The target is the CRISPR-associated protein Cas2 from Hyphomicrobiales.

Target sequence: MAIYIVTYDLNTPGKDYKDLLAAIRKYTYCHALKSAFFVDSAQTAQQIRDTLMKLIDGNDSLYVMRLTGEWGSNRQMPCSAWLNDGRKF

Starting nanobody, numbered sequentially along the chain: QVQLQESGGGLVQPGGSLRLSCAASGDTSSIMNMGWYRQSPGKQRELVATIDDDDYIFHVYSVKGRFTISRENAKNAWYLQMNSLKPEDTGVYYCHALDEDMLDSWGQGTQVTVSS

Co-folded model of the target and the binder:
């Protein structure tokens, strides 16, 4: 199991990204920022990227990055608690 | 902007129960996380429980099994059922909302006192 940040820049006017958001929500997740989710998964970053990239267009950008343990936030937010809830980095 | 109003605090004996309520008004359609924080005298405000717009629930370890967060979408309200109360649960309880732009909204706080 590993913790990832999934972050994106979605640029296609008029496109409904409901399928992308639904796919992210099928993982164990926390919605961290406007365009960022934490994901707890046994998949690799490449496997998660390959799943999600099918749901975006060529004008969109996506990163999936593994967290290696150290993190900080400027305040106690819901995903700060989610990260501390027994997760393995 | 969202306005939040808490109710349901008070004085209770150890082992007792209270139910806190938070009512939201204003632009409530953008709320993606709802929760409760508390602040004991001389300490920082700390998270107690959250529920998101997908009904994912988190309770901090110290209240797990004793407190339950819930929500009623039709009333734009969420609740904290507090059972088996202990003196260490004493503090000011704040309801909290986080919108899709990551903007916080806070209630004014309600006092919970657990004392024999």

All structures and changes in binding described here are computed, and none is confirmed by measurement.

How does L98S + M102L, in the nanobody's CDR3, compare with the starting design, our first reference?

Result: The variant is predicted to be deleterious. In the reference, L98 rests on target P78 and M102 on target L33 and K34. The variant cannot be placed reliably on the target, so the contacts do not reveal which replacement matters.

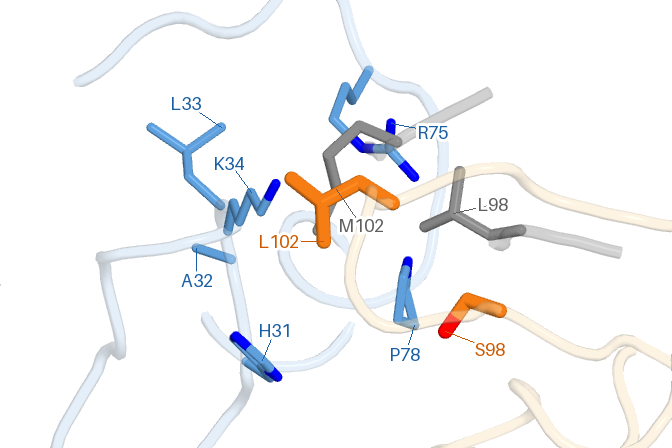
L98S + M102L near target L33, K34 and P78, with old side chains gray, new ones orange and target residues blue. Each close-up shows one of several predicted models, with close polar atoms joined by dashes; the description keeps to bonds found in a majority of the models.

What does D54Q + Y56E do in CDR2?

Result: The pair is predicted to be neutral, and the reference stays. Q54 merely touches target R25, giving up a salt bridge to it and a hydrogen bond to target Y29. E56 leaves target W82 and R87 for Y29. A new hydrogen bond from binder D52 to Y29 may partly compensate.

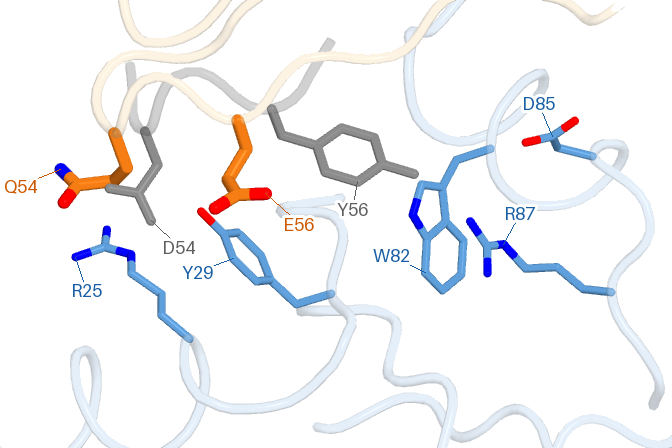
D54Q + Y56E with target R25, Y29, W82 and R87.

How does D52I + F58L, also in CDR2, fare?

Result: It is predicted to be beneficial and becomes the reference. D52 had no stable partner, whereas I52 nestles against target C30, P78 and W82, a largely nonpolar patch that plausibly suits isoleucine better than a charge. L58 keeps target A81 and D85 and adds W82, while binder D53 gains a hydrogen bond to target Y29.

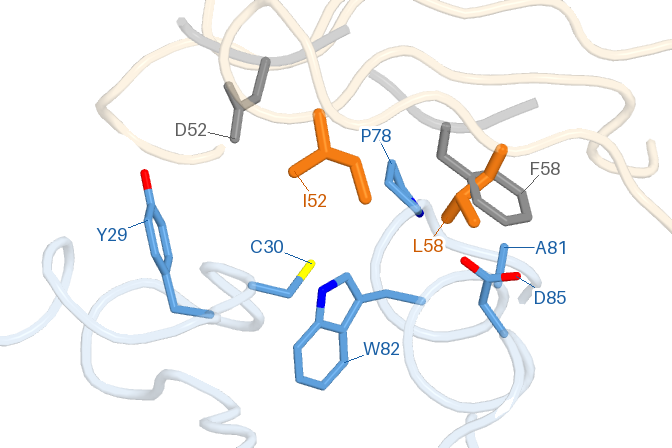
D52I + F58L with target C30, P78, A81, W82 and D85.

What follows from I52A + E100S, in CDR2 and CDR3?

Result: This variant is expected to hurt. Alanine loses the contacts with target C30, P78 and W82, and binder D53 loses its bond to target Y29. E100 only grazed target H31 and S100 has no stable partner, so the emptied patch is the likelier cause.

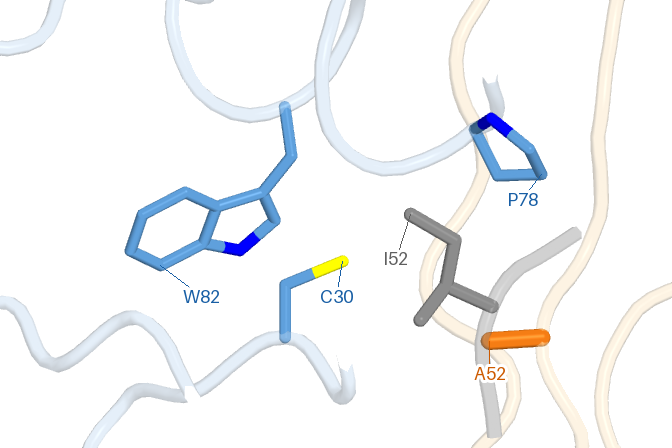
I52A with target C30, P78 and W82.

What is the effect of D53T + Y56W in CDR2?

Result: The variant scores far below the reference. D53 was hydrogen-bonded to target Y29, and Y56 lay against target W82 while hydrogen-bonding to D85 and R87. No dependable binding arrangement emerges, leaving the cause unresolved.

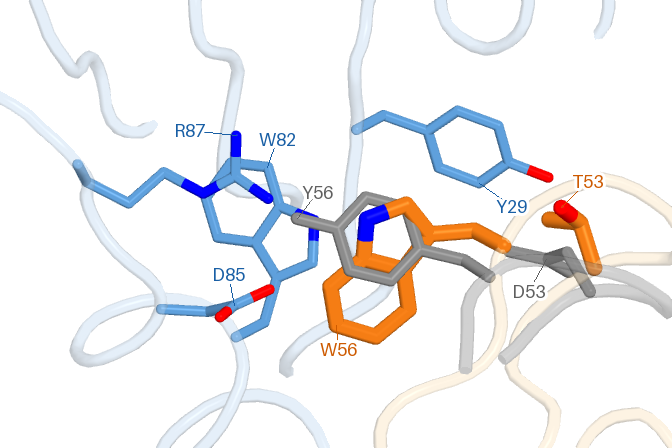
D53T + Y56W with target Y29, W82, D85 and R87.

How does the design respond to L58H + E100L, in CDR2 and CDR3?

Result: The pair is predicted to be strongly deleterious. H58 loses target W82 but keeps A81 and hydrogen-bonds to D85. L100 only brushes target K34, which binder M102 no longer contacts. Binder D53 and D101 gain salt bridges to target R25 and K34, respectively, so the contacts do not explain so large a drop.

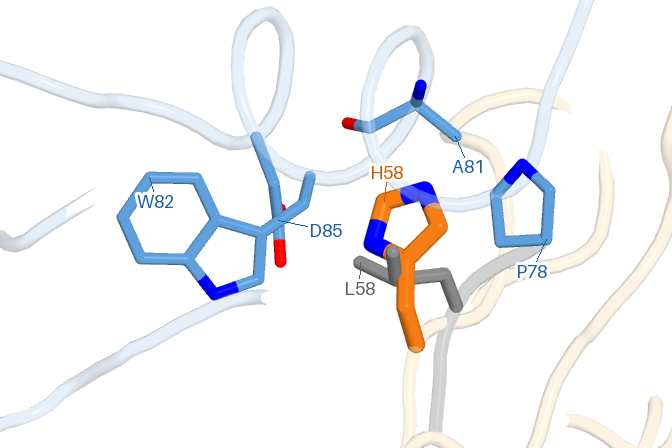
L58H with target A81, W82 and D85.

What about Y56W + E100T, in the same two loops?

Result: These replacements are expected to hurt. W56 contacts target T28 in place of W82, D85 and R87, and T100 finds no lasting partner. Tryptophan is larger than tyrosine and lacks its hydroxyl, which may make it a poor match for this site.

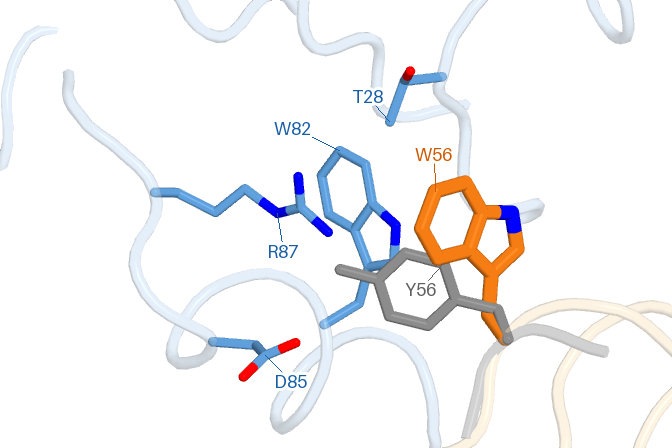
Y56W with target T28, W82, D85 and R87.

Where does M32Y + L58F, in CDR1 and CDR2, stand?

Result: It scores below the reference. Y32 keeps methionine's contact with target H31 and adds a hydrogen bond to its backbone. The restored F58 touches target A81 and D85 but not W82. Either ring might fit awkwardly, and the extra hydrogen bond is evidently not enough.

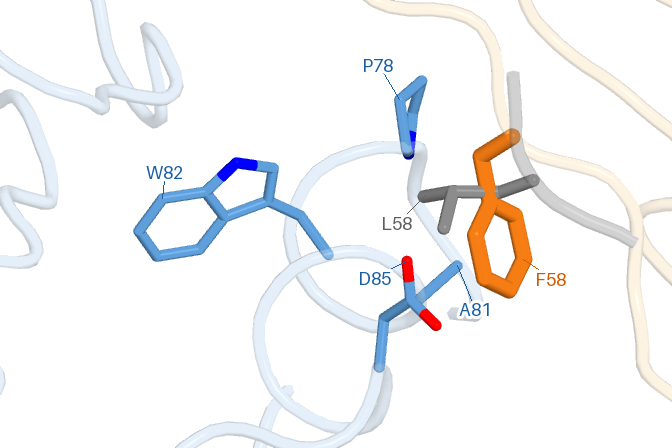
L58F with target A81, W82 and D85.

What happens with I52Y + D104Q, in CDR2 and CDR3?

Result: The combination is predicted to be deleterious. Y52 still covers target C30, P78 and W82 and adds hydrogen bonds to the backbone of the last two. However, binder T50 loses P78 and binder L58 loses W82, suggesting crowding. Uncharged Q104 also forfeits the salt bridge to target R75.

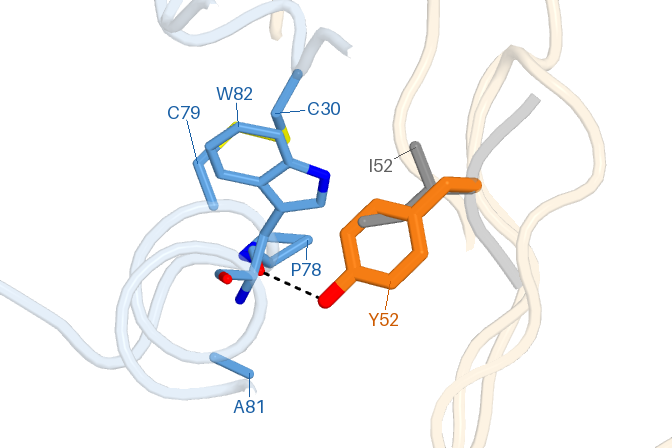
I52Y with target C30, P78 and W82.

How does I52D + Y56D in CDR2 compare?

Result: It is expected to hurt badly, and the complex cannot be modelled reliably. Both residues that lay against target W82 become short and acidic. Removing that nonpolar cover, and placing a negative charge near target D85, are plausible causes.

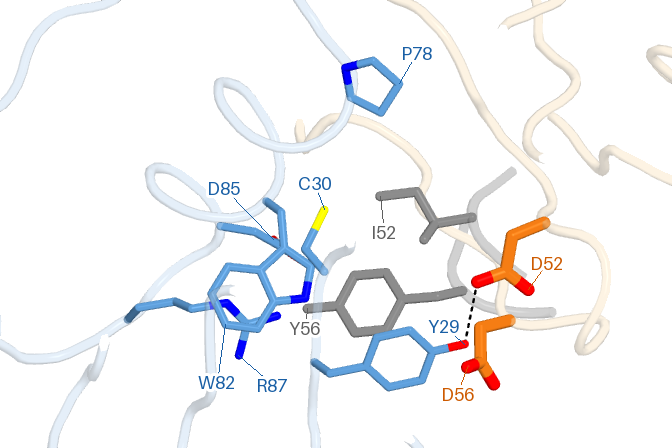
I52D + Y56D with target C30, P78, W82, D85 and R87.

What does M32H + M102S do across CDR1 and CDR3?

Result: The variant scores below the reference. M102 spanned target H31, L33 and K34, but the short serine reaches only L33. H32 makes just a glancing contact with H31, and binder D53 loses its bond to target Y29. Thinner coverage of this target strand probably contributes.

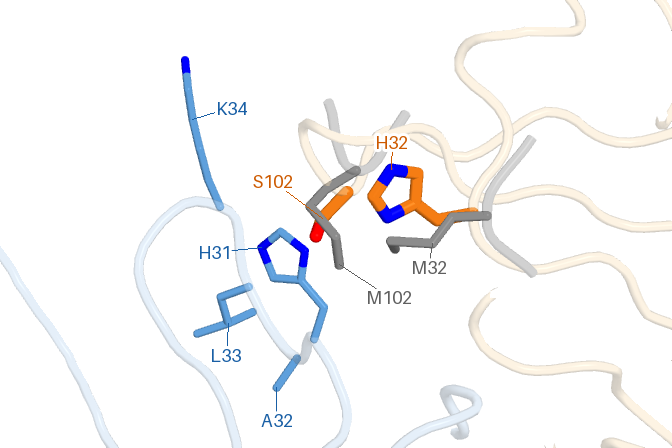
M32H + M102S with target H31, L33 and K34.

How does Y56K + M102L, in CDR2 and CDR3, perform?

Result: The prediction is deleterious. K56 still touches target W82, but loses tyrosine's hydrogen bonds and brings a positive charge close to target R87. Branched L102 keeps only target L33, perhaps because it lacks methionine's reach.

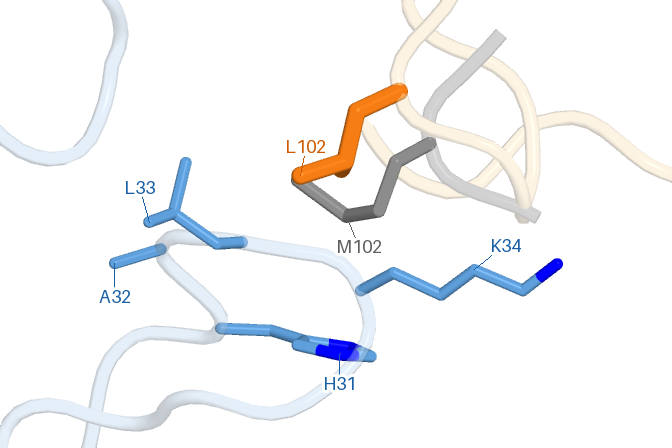
M102L with target H31, L33 and K34.

What comes of T50F + M102S, in the same loops?

Result: This pair is predicted to be strongly deleterious, with no trustworthy placement on the target. T50 sat against target P78, where a phenyl ring may not fit. M102S was compatible with a modelled complex when paired with M32H, which casts suspicion on T50F without isolating it.

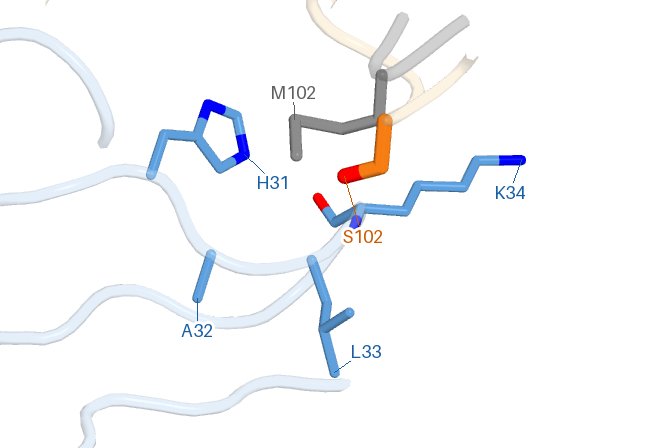
M102S with target H31, L33 and K34.

And T50I + M102S?

Result: It too scores far below the reference, and its position on the target is uncertain. Isoleucine is branched like threonine but larger and without a hydroxyl. The site beside target P78 may need a small or polar residue, although M102S again clouds the comparison.

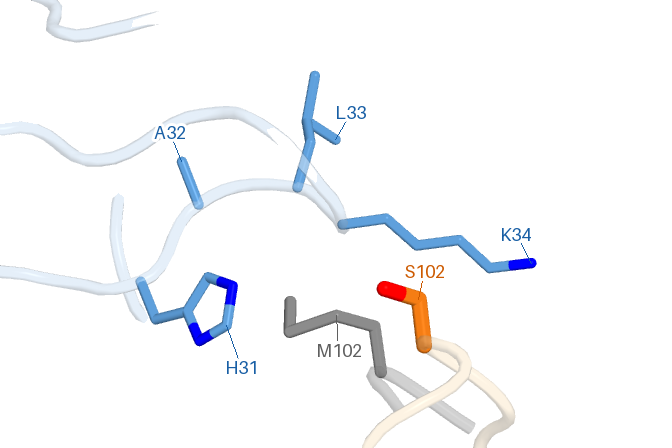
M102S beside target H31, A32, L33 and K34.

What is the effect of L98M + M102R in CDR3?

Result: The pair is expected to help and becomes the reference. L98 had no stable contact in the previous reference, whereas flexible M98 reaches target P78. R102 lies along target H31 and L33 and hydrogen-bonds to the H31 backbone, although it gives up K34 and binder M32 loses H31. A long chain with a hydrogen-bonding tip seems to suit this strand, but either replacement could supply the gain.

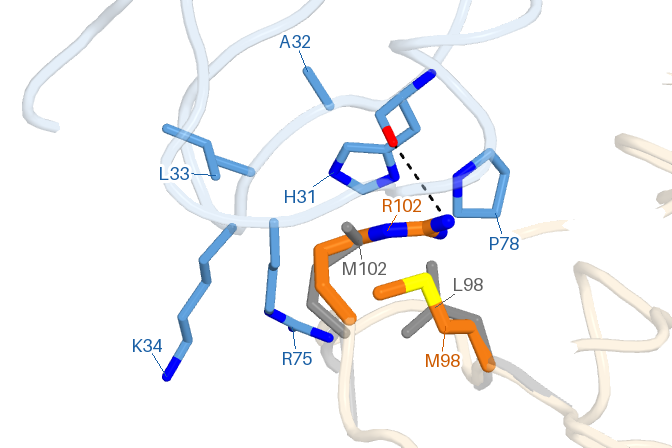
L98M + M102R with target H31, L33, K34 and P78.

How does S30D + L58P, in CDR1 and CDR2, fare?

Result: It is predicted to be beneficial and is carried forward. Binder position 30 has no lasting target contact before or after. P58 keeps target A81 and D85 but loses W82, so that contact appears dispensable here. The backbone of binder H59 gains a hydrogen bond to D85, possibly because proline constrains the neighboring chain.

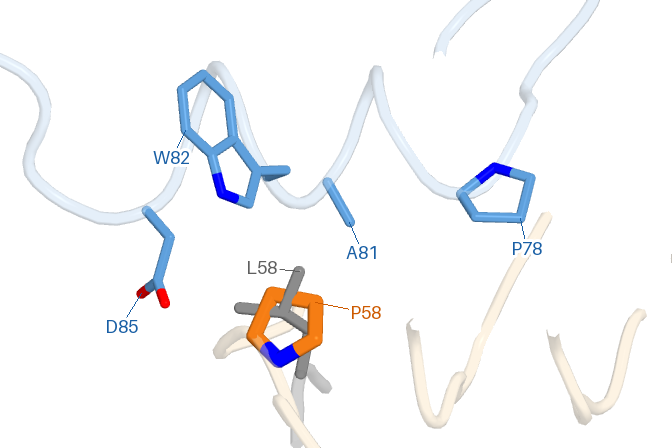
L58P with target A81, W82 and D85.

The best design overall carries S30D + D52I + F58P + L98M + M102R. It scores far above the starting design, with a confidently modelled interface.

Final sequence: QVQLQESGGGLVQPGGSLRLSCAASGDTSDIMNMGWYRQSPGKQRELVATIIDDDYIPHVYSVKGRFTISRENAKNAWYLQMNSLKPEDTGVYYCHAMDEDRLDSWGQGTQVTVSS

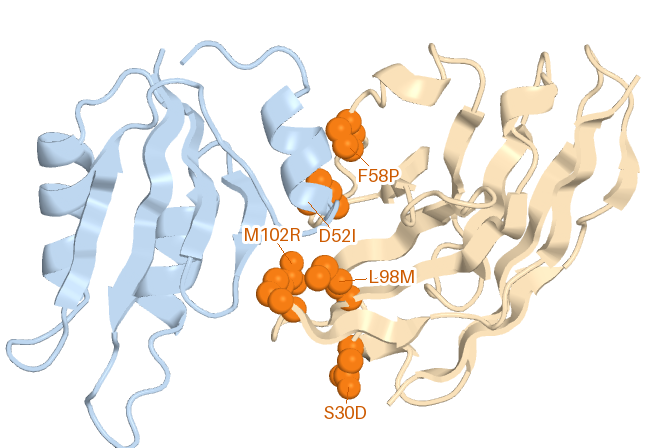
The final complex, with the target pale blue, the binder pale orange and the side chains that differ from the start as orange spheres.

The predictions favor a binder that covers the target's C30, P78 and W82 patch with a medium-sized nonpolar residue, I52, while N33, a small T50 and a flexible M98 also meet P78. They favor Y56, whose ring meets target W82 and whose hydroxyl can engage D85 and R87, and a compact P58 against target A81 and D85. Along the target's H31 to L33 strand, the preferred residue is the long, hydrogen-bonding R102. In the final model, acidic binder residues E100 and D104 pair with target R25 and R75, respectively, and framework residues Y37 and L47 hydrogen-bond to target Q76.

The predictions disfavor tiny, charged or bulky residues at binder position 52, larger nonpolar ones at 50, aromatic ones at 58, serine or leucine at 102, and loss of the charge at 104. Replacing Y56 never comes with a gain. Because every variant pairs replacements, these preferences remain inferences.